Side-chain replacements in a nanobody against a transglutaminase-like protein

The target was a transglutaminase-like superfamily protein from Eubacteriales.

Target sequence: MQDIYKIAAAFRSAIEEAIRNGEIRKMASFPMGCCGMASDLLQRYLFEQDVFTWYMSGRYGYGVNGESHAWLETMDGTVVDITGDQYKYKKLRFTEPVYVGLRTNGFHDKFELDEPKAYSREDDPFGGNHEFDLRYEVVMRYMKKCM

Starting nanobody, numbered sequentially along the chain: QVQLQESGGGLVQAGGSLRLSCAASERLSSRYSMGWFRQGPGKEREFAAAILWGSDFAYYADSVKGRFTISRDNDKNTVYLQMNSLKPDDTAVYYCAAGRPRGGTLERQLRNADYWGQGTQVTVSS

Here is the predicted structure of the unmutated complex.
């Protein structure tokens, strides 16, 4: 298996390129508000590369000031997060555009975690959603250019 | 063939503690998640707790969260369930399960687990 950091960085670049070219309108504010969708897309990609991951999500804080975030974790517990820098200017500050490392880093370990989920076509949160499949196809075109 | 054997059940007063063990007869692949289900009198089997191997991440049903702690000892092929502040509603047969990674939630994966123990009775008296 290749370096997971390089894969995650290439995947984020592919998303950004697709957005710059106007091909993924729902993610135009990337990375803001995109942690779930970006994690779902990357999870599918890694699954197709025979890399098993858990989709992790959770909340920090309560009420209108509460924060939610999502990322992936490999089988050995390594965090893979390509949207953490959406917190660059928030109180729970994180500046890495692409993070691969331990959960015990003062950011990811602050979230109260939901039940982990694994990818499959049958158990995909979008249930074979055409919108998700179309976005994945777009991102994959840009992945081929980078590879 | 892998066998899962639970132990540590018994009778305990409300507020008490028990520690359950689930030993595997052979080394399971590090790909298996393990967990506990329980079945109270006249009820369906329900999820209690699970642990992801490869990390120490644990996930709990709401009804036991904060009172139960799941852990593992990879050298002994054993998973533990420390049960504190026990209530009469915790009375059940507790089953250990081990399942391979599959799509979906952790609970769903373990509900369709490849291996199940025979169960150990926990009875919590008033």
């Amino acid at each position: 298996m290749q370096d997971i950091y390089k894969i995650a960085a290439a995947f984020r670049s592919a998303i950004e390129e697709a957005i710059r070219n106007g091909e993924i309108r729902k993610m135009a504010s990337f990375p803001m508000g995109c942690c779930g969708m970006a994690s779902d897309l990357l999870q599918r990609y890694l699954f197709e590369q025979d890399v098993f991951t858990w989709y992790m999500s959770g909340r920090y804080g309560y009420g209108v000031n509460g924060e939610s975030h999502a990322w992936l974790e490999t089988m050995d517990g390594t965090v893979v997060d390509i949207t953490g820098d959406q917190y660059k200017y928030k109180k729970l500050r994180f500046t890495e555009p692409v993070y691969v490392g331990l959960r015990t880093n003062g950011f990811h370990d602050k979230f109260e975690l939901d039940e982990p989920k694994a990818y499959s076509r049958e158990d995909d949160p979008f249930g074979g959603n055409h919108e998700f499949d179309l976005r994945y196809e777009v991102v994959m075109r840009y992945m081929k250019k980078c590879m | 063939q892998v066998q899962l054997q639970e132990s540590g059940g018994g009778l305990v007063q409300a507020g008490g503690s028990l520690r359950l063990s689930c030993a595997a007869s052979e080394r399971l692949s590090s790909r298996y998640s393990m967990g506990w289900f329980r079945q109270g009198p006249g009820k369906e089997r329900e999820f209690a707790a699970a642990i992801l191997w490869g990390s120490d991440f644990a996930y709990y049903a709401d009804s036991v969260k904060g009172r139960f702690t799941i852990s593992r000892d990879n050298d002994k092929n054993t998973v533990y369930l420390q049960m504190n502040s026990l209530k009469p509603d915790d009375t059940a047969v507790y089953y250990c399960a081990a399942g391979r990674p599959r799509g979906g939630t952790l609970e769903r994966q373990l509900r369709n687990a490849d291996y199940w123990g025979q169960g150990t009775q926990v009875t919590v008296s008033s």

None of these binders was made or assayed; structures and outcomes alike were computed predictions.

The first mutant, F57N with Y59T and E107D, scored below the starting design, which remained the reference. In the binder's CDR2, Phe57 had rested on target Met56, Leu113 and Pro116, and Tyr59 on target Asp114, Glu115 and Pro116. The nanobody now sat differently: Asn57 had no lasting partner, Thr59 lay against target Gly63 and Val64, and position 107 lost its backbone hydrogen bond to target Glu115. Removing both aromatic rings probably took away surface that had held the original orientation.

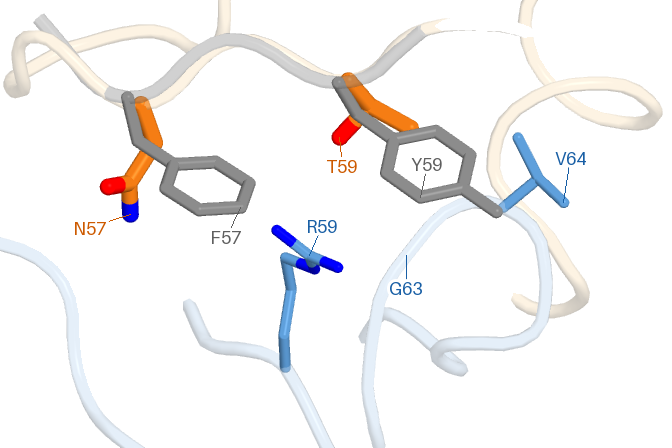
Y59T and F57N near target Arg59, Gly63 and Val64, with the old binder laid onto the new pose (old side chains gray, new ones orange, target residues blue). Throughout, dashed lines are the polar contacts of just the one model drawn; the description keeps to bonds found in a majority of the models.

S30I with G103L scored far below the reference, and no reliable binding mode was predicted. Binder Ser30 had only grazed target Met75, while Gly103 in CDR3 had brushed target Ala118, Tyr119, Ser120 and Asp123. Such light contacts explained little, although glycine may have allowed a turn or close approach that leucine could not.

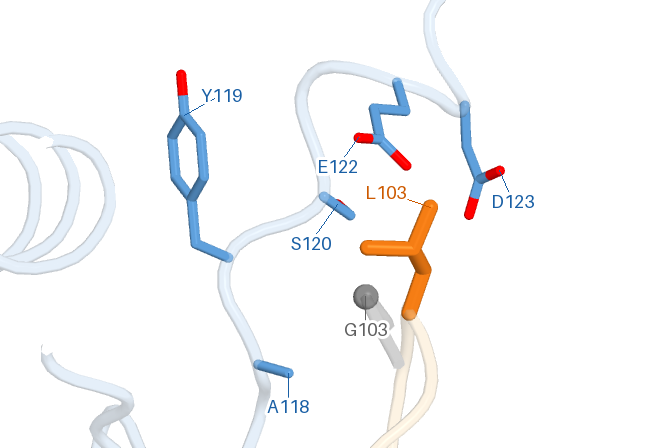
G103L beside target Ala118, Tyr119, Ser120 and Asp123.

The combination of G54A, T105Y and E107R scored above the reference and took its place. Binder Glu107 had held a negative charge close to target Glu115; Arg107 kept the backbone hydrogen bond to that residue and added packing and a salt bridge. Binder Tyr105 gave up threonine's hydrogen bond to Glu115 but lay against both that residue and target Lys117, while Ala54 stayed peripheral. Turning repulsion into attraction was a plausible source of the gain, though no replacement was tested alone.

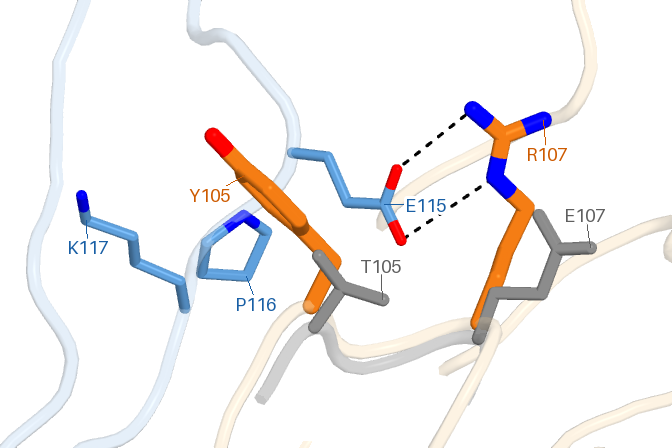
T105Y and E107R with target Glu115, Pro116 and Lys117.

S30T, P101R and G104L together scored far below the new reference. Binder Pro101 had packed against target Phe52, and Gly104 had formed a main-chain hydrogen bond with target Ala118. The mutant could not be placed with confidence, perhaps because exchanging both a proline and a glycine changed the shape of CDR3.

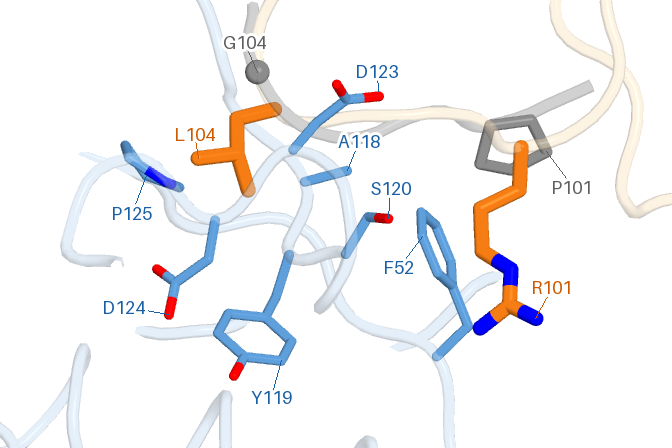
G104L and P101R laid onto the earlier pose, near target Phe52, Ala118 and Asp123.

A mutant carrying S55R, Y59I and G103T fell far below the reference, with no dependable pose. It lost the Tyr59 ring that had covered target Asp114 to Pro116, and placed larger side chains at two lightly contacting binder positions. Either lost packing or crowding could have been responsible.

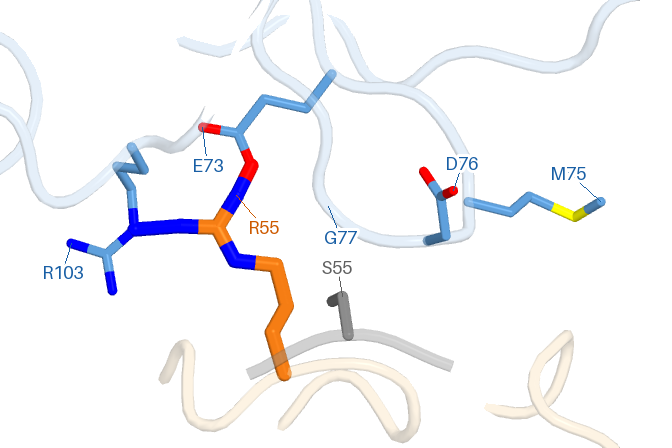
S55R near target Glu73, Met75, Asp76 and Arg103.

G104Y with L106I also scored far below the reference and left the complex uncertain. Binder Leu106 had packed against target Trp54 and Pro116 while making backbone hydrogen bonds with Glu115 and Pro116. Isoleucine is similarly hydrophobic but branches nearer the main chain, which might have disturbed this arrangement; the loss of Gly104 was an equally possible cause.

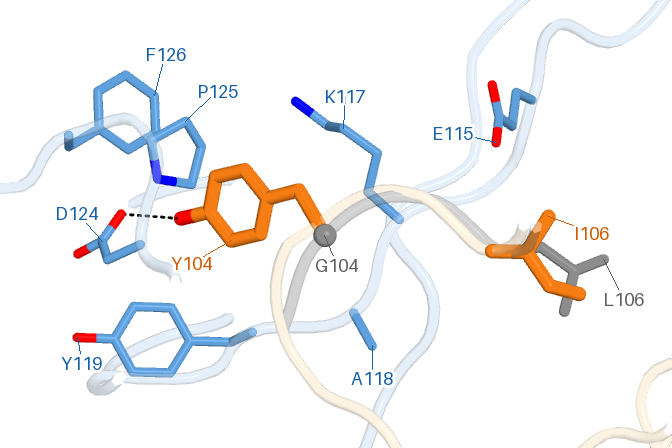
G104Y and L106I with target Glu115, Lys117, Ala118 and Pro125.

With F57Y, Y105L and R107S, the nanobody scored about level with the reference, and the replacements were not kept. Binder Tyr57 and Leu105 met the same target residues as their predecessors. Ser107 retained the backbone hydrogen bond to target Glu115 and substituted another hydrogen bond for the salt bridge, suggesting that a positive charge was not essential there.

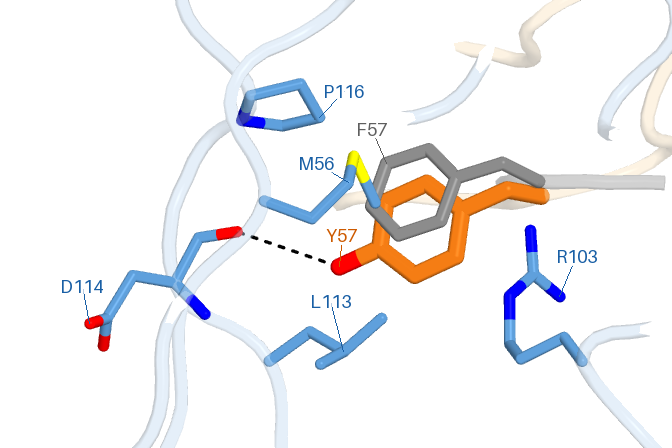
F57Y against target Met56, Leu113 and Pro116.

Pairing L52V with G104L gave a mutant that scored far below the reference and had no convincing binding mode. Binder Leu52 had touched target Trp54, which the shorter valine might have reached less well. Leucine at binder position 104 may also have hindered the main-chain pairing with target Ala118.

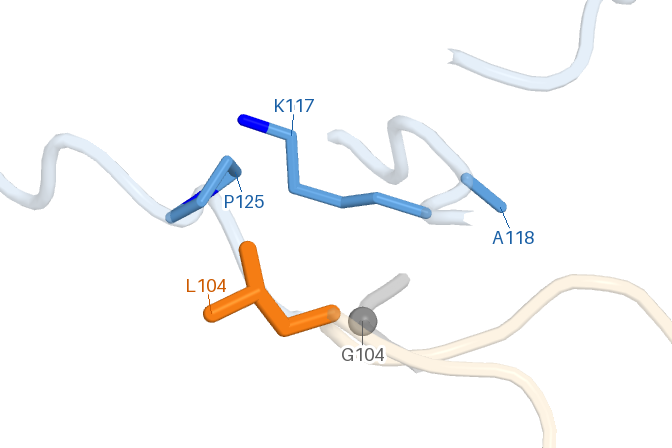
G104L beside target Lys117, Ala118 and Pro125.

R102W, G103N and Y105G scored far below the reference, again without a trustworthy pose. Binder Arg102 and Gly103 had made only glancing contacts, whereas Tyr105 had covered target Glu115 and Lys117. The mutant lacked that ring and had its glycines differently placed, which could have altered the course of the loop.

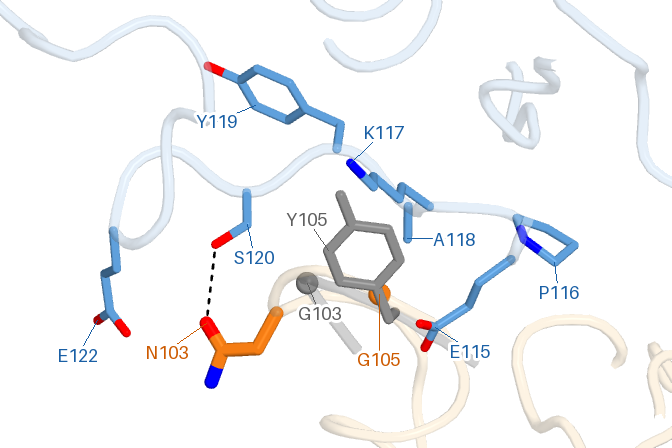
G103N and Y105G along target Glu115 to Ser120.

The mutant with S55Y and L106N scored far below the reference, and its position on the target was unresolved. Asparagine is close to leucine in size, but its polar amide was probably a poor partner for the rings of target Trp54 and Pro116. A bulky binder Tyr55 near target Met75 and Gly77 may have added to the loss.

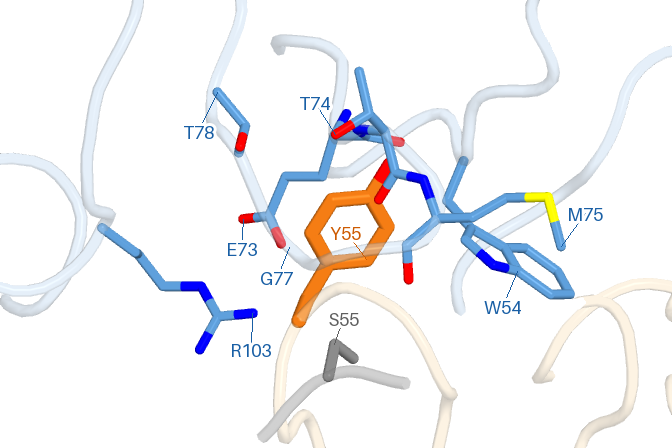
S55Y laid onto the earlier pose, near target Glu73, Met75 and Gly77.

Y59D, R102S and R108Y likewise scored far below the reference and yielded no reliable complex. Binder Asp59 would have brought a carboxylate toward target Asp114 and Glu115, and replacing binder Arg108 removed a salt bridge with target Asp123. All three replacements made the nanobody more negative, which presumably suited this acidic stretch poorly.

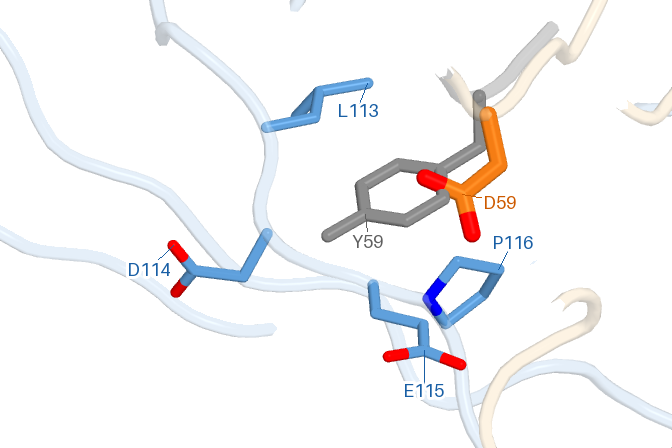
Y59D laid onto the earlier pose, beside target Leu113 to Pro116.

G104Y combined with Y105E scored far below the reference. Here a pose was obtained, in which binder Tyr104 kept the main-chain bond with target Ala118 and added packing on Asp123 and Pro125. Binder Glu105, however, lost the contact with target Lys117 and set its charge beside Glu115. Repulsion was a likely contributor, although a cost from replacing the glycine could not be excluded.

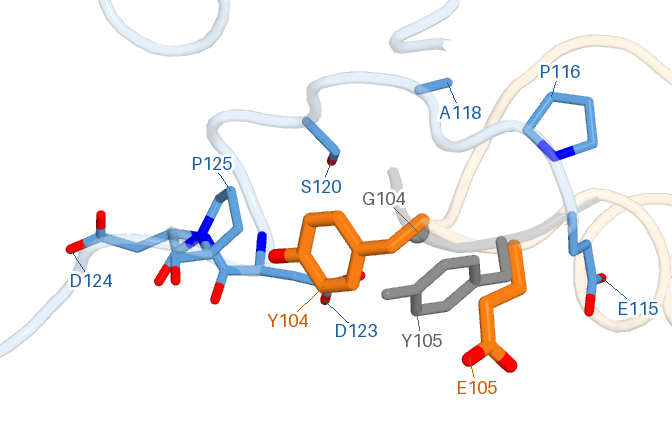
G104Y and Y105E with target Glu115, Ala118, Asp123 and Pro125.

Introducing R31Y, F57L and R102W put the score far below that of the reference. Binder Tyr31 still met target Met75, Trp102 hardly reached the target, and Pro101 gained contact with target Trp54. Binder Leu57 lay against target Arg103 and Leu113, having left Met56 and Pro116. That shift may have mattered, but the contacts did not clearly explain so large a drop.

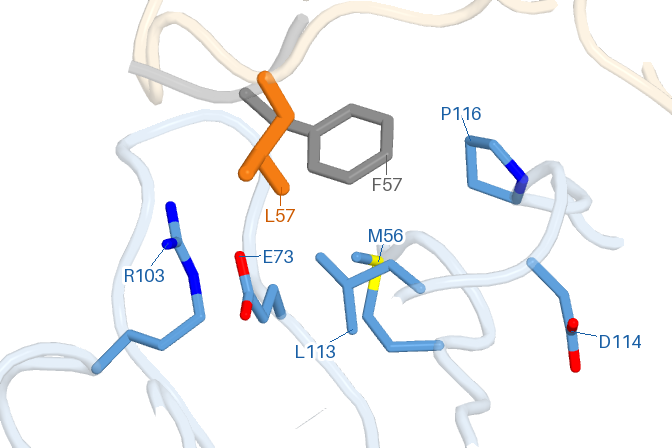
F57L among target Met56, Arg103, Leu113 and Pro116.

P101V with R107K scored above the reference, and both were carried forward. Binder Lys107 reproduced arginine's interactions with target Glu115, including the salt bridge. Val101 packed on target Trp54 and Met75 in place of Phe52, which binder Arg31 now touched, while binder Gln109 lost its contact with Trp54. The visible change thus centred on valine, whose small nonpolar side chain seemed well matched to tryptophan and methionine, although its contribution was not isolated.

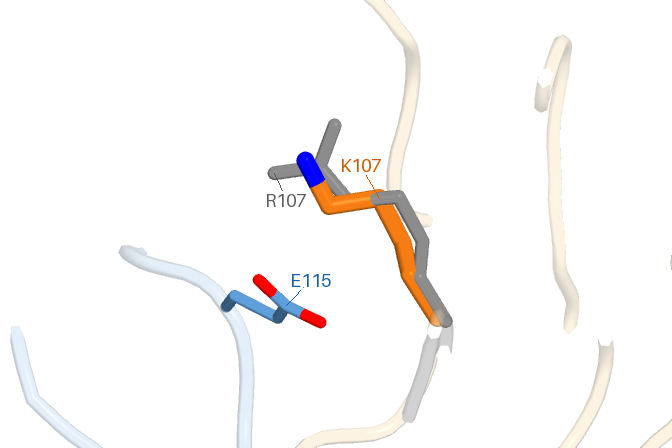
R107K beside target Glu115.

D56E with F57V scored above that design and became the reference in turn. Binder Asp56 had formed a salt bridge with target Arg103, whereas Glu56 found no steady partner. Binder Val57 kept target Met56 but no longer reached Leu113 or Pro116. Both positions lost contacts, so the contacts did not account for the improvement.

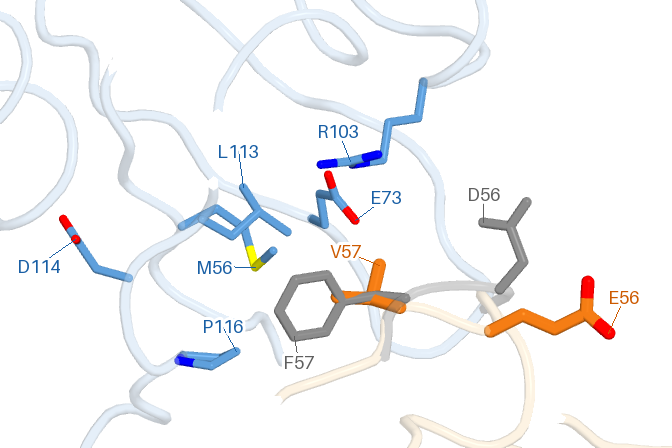
F57V and D56E near target Met56, Arg103, Leu113 and Pro116.

The mutant bearing L52P and Y59F scored far below the reference. Binder Pro52 still touched target Trp54, Phe59 traded target Glu115 for Leu113, and Trp53 gained target Met75. Elsewhere, binder Ala54 lost its packing on target Asp76, and Lys107 its salt bridge with Glu115. Proline's backbone constraint or the missing tyrosine hydroxyl may have shifted the interface beyond the replaced residues.

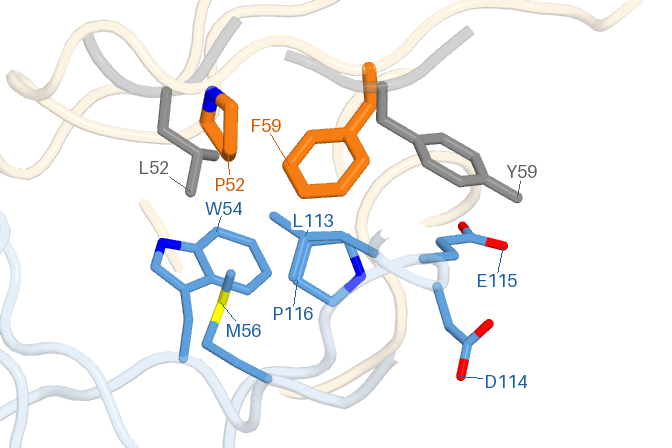
Y59F and L52P with target Trp54, Met56 and Leu113 to Pro116.

S55A with L106P scored far below the reference, and no credible pose emerged. Binder Ser55 had been marginal to the interface. Proline at binder position 106 lacked both leucine's reach toward target Trp54 and an amide hydrogen, so it probably disrupted the backbone bonding along target Glu115 and Pro116.

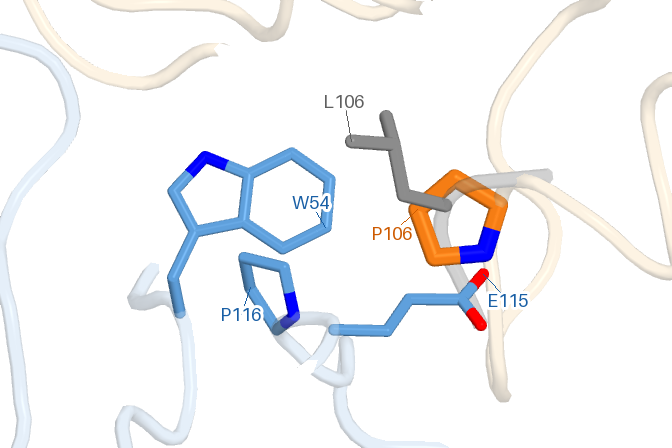
L106P against target Trp54, Glu115 and Pro116.

Y105S with L106P scored far below the reference as well, with no settled placement. In addition to the proline, this mutant lost the binder ring that had spanned target Glu115 and Lys117. The shared outcome pointed toward L106P without proving it responsible.

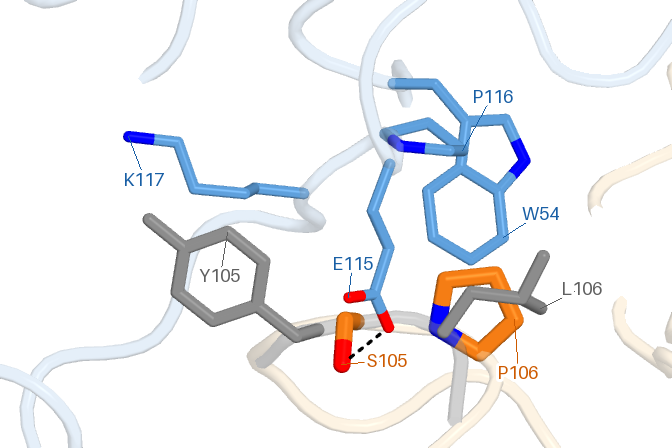
L106P and Y105S with target Trp54, Glu115, Pro116 and Lys117.

The best design overall carried G54A, D56E, F57V, P101V, T105Y and E107K. It scored far above the starting nanobody, and its interface was predicted with confidence.

Final sequence: QVQLQESGGGLVQAGGSLRLSCAASERLSSRYSMGWFRQGPGKEREFAAAILWASEVAYYADSVKGRFTISRDNDKNTVYLQMNSLKPDDTAVYYCAAGRVRGGYLKRQLRNADYWGQGTQVTVSS

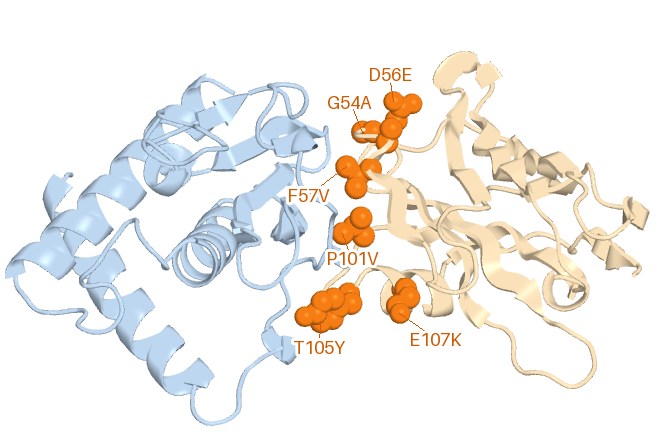
The final complex, with the target pale blue, the binder pale orange and side chains that differ from the start as orange spheres.

The predictions favored a binder whose CDR3 backbone ran along target Glu115 to Ala118, with Gly104 and Leu106 supplying hydrogen bonds and the leucine resting on target Trp54 and Pro116. Every mutant that replaced binder Gly103, Gly104 or Leu106 scored far below its reference, though always alongside other replacements. Near target Glu115, the favored binder residues were lysine or arginine at 107 and tyrosine at 105, with serine and leucine, respectively, tolerated in one combination.

Against target Trp54, Met56 and Met75, the predictions favored nonpolar binder side chains, namely Leu52, Val57 and Val101, with Arg31 resting on target Phe52 and Met75. Binder position 57 did not need a ring, and its better-scoring variants all kept contact with Met56, whereas Tyr59 was best left in place over target Asp114 to Pro116. The features to avoid, by these predictions, were acidic side chains facing target Glu115, added bulk at the binder's Gly103 and Gly104, and proline or a polar residue in place of Leu106.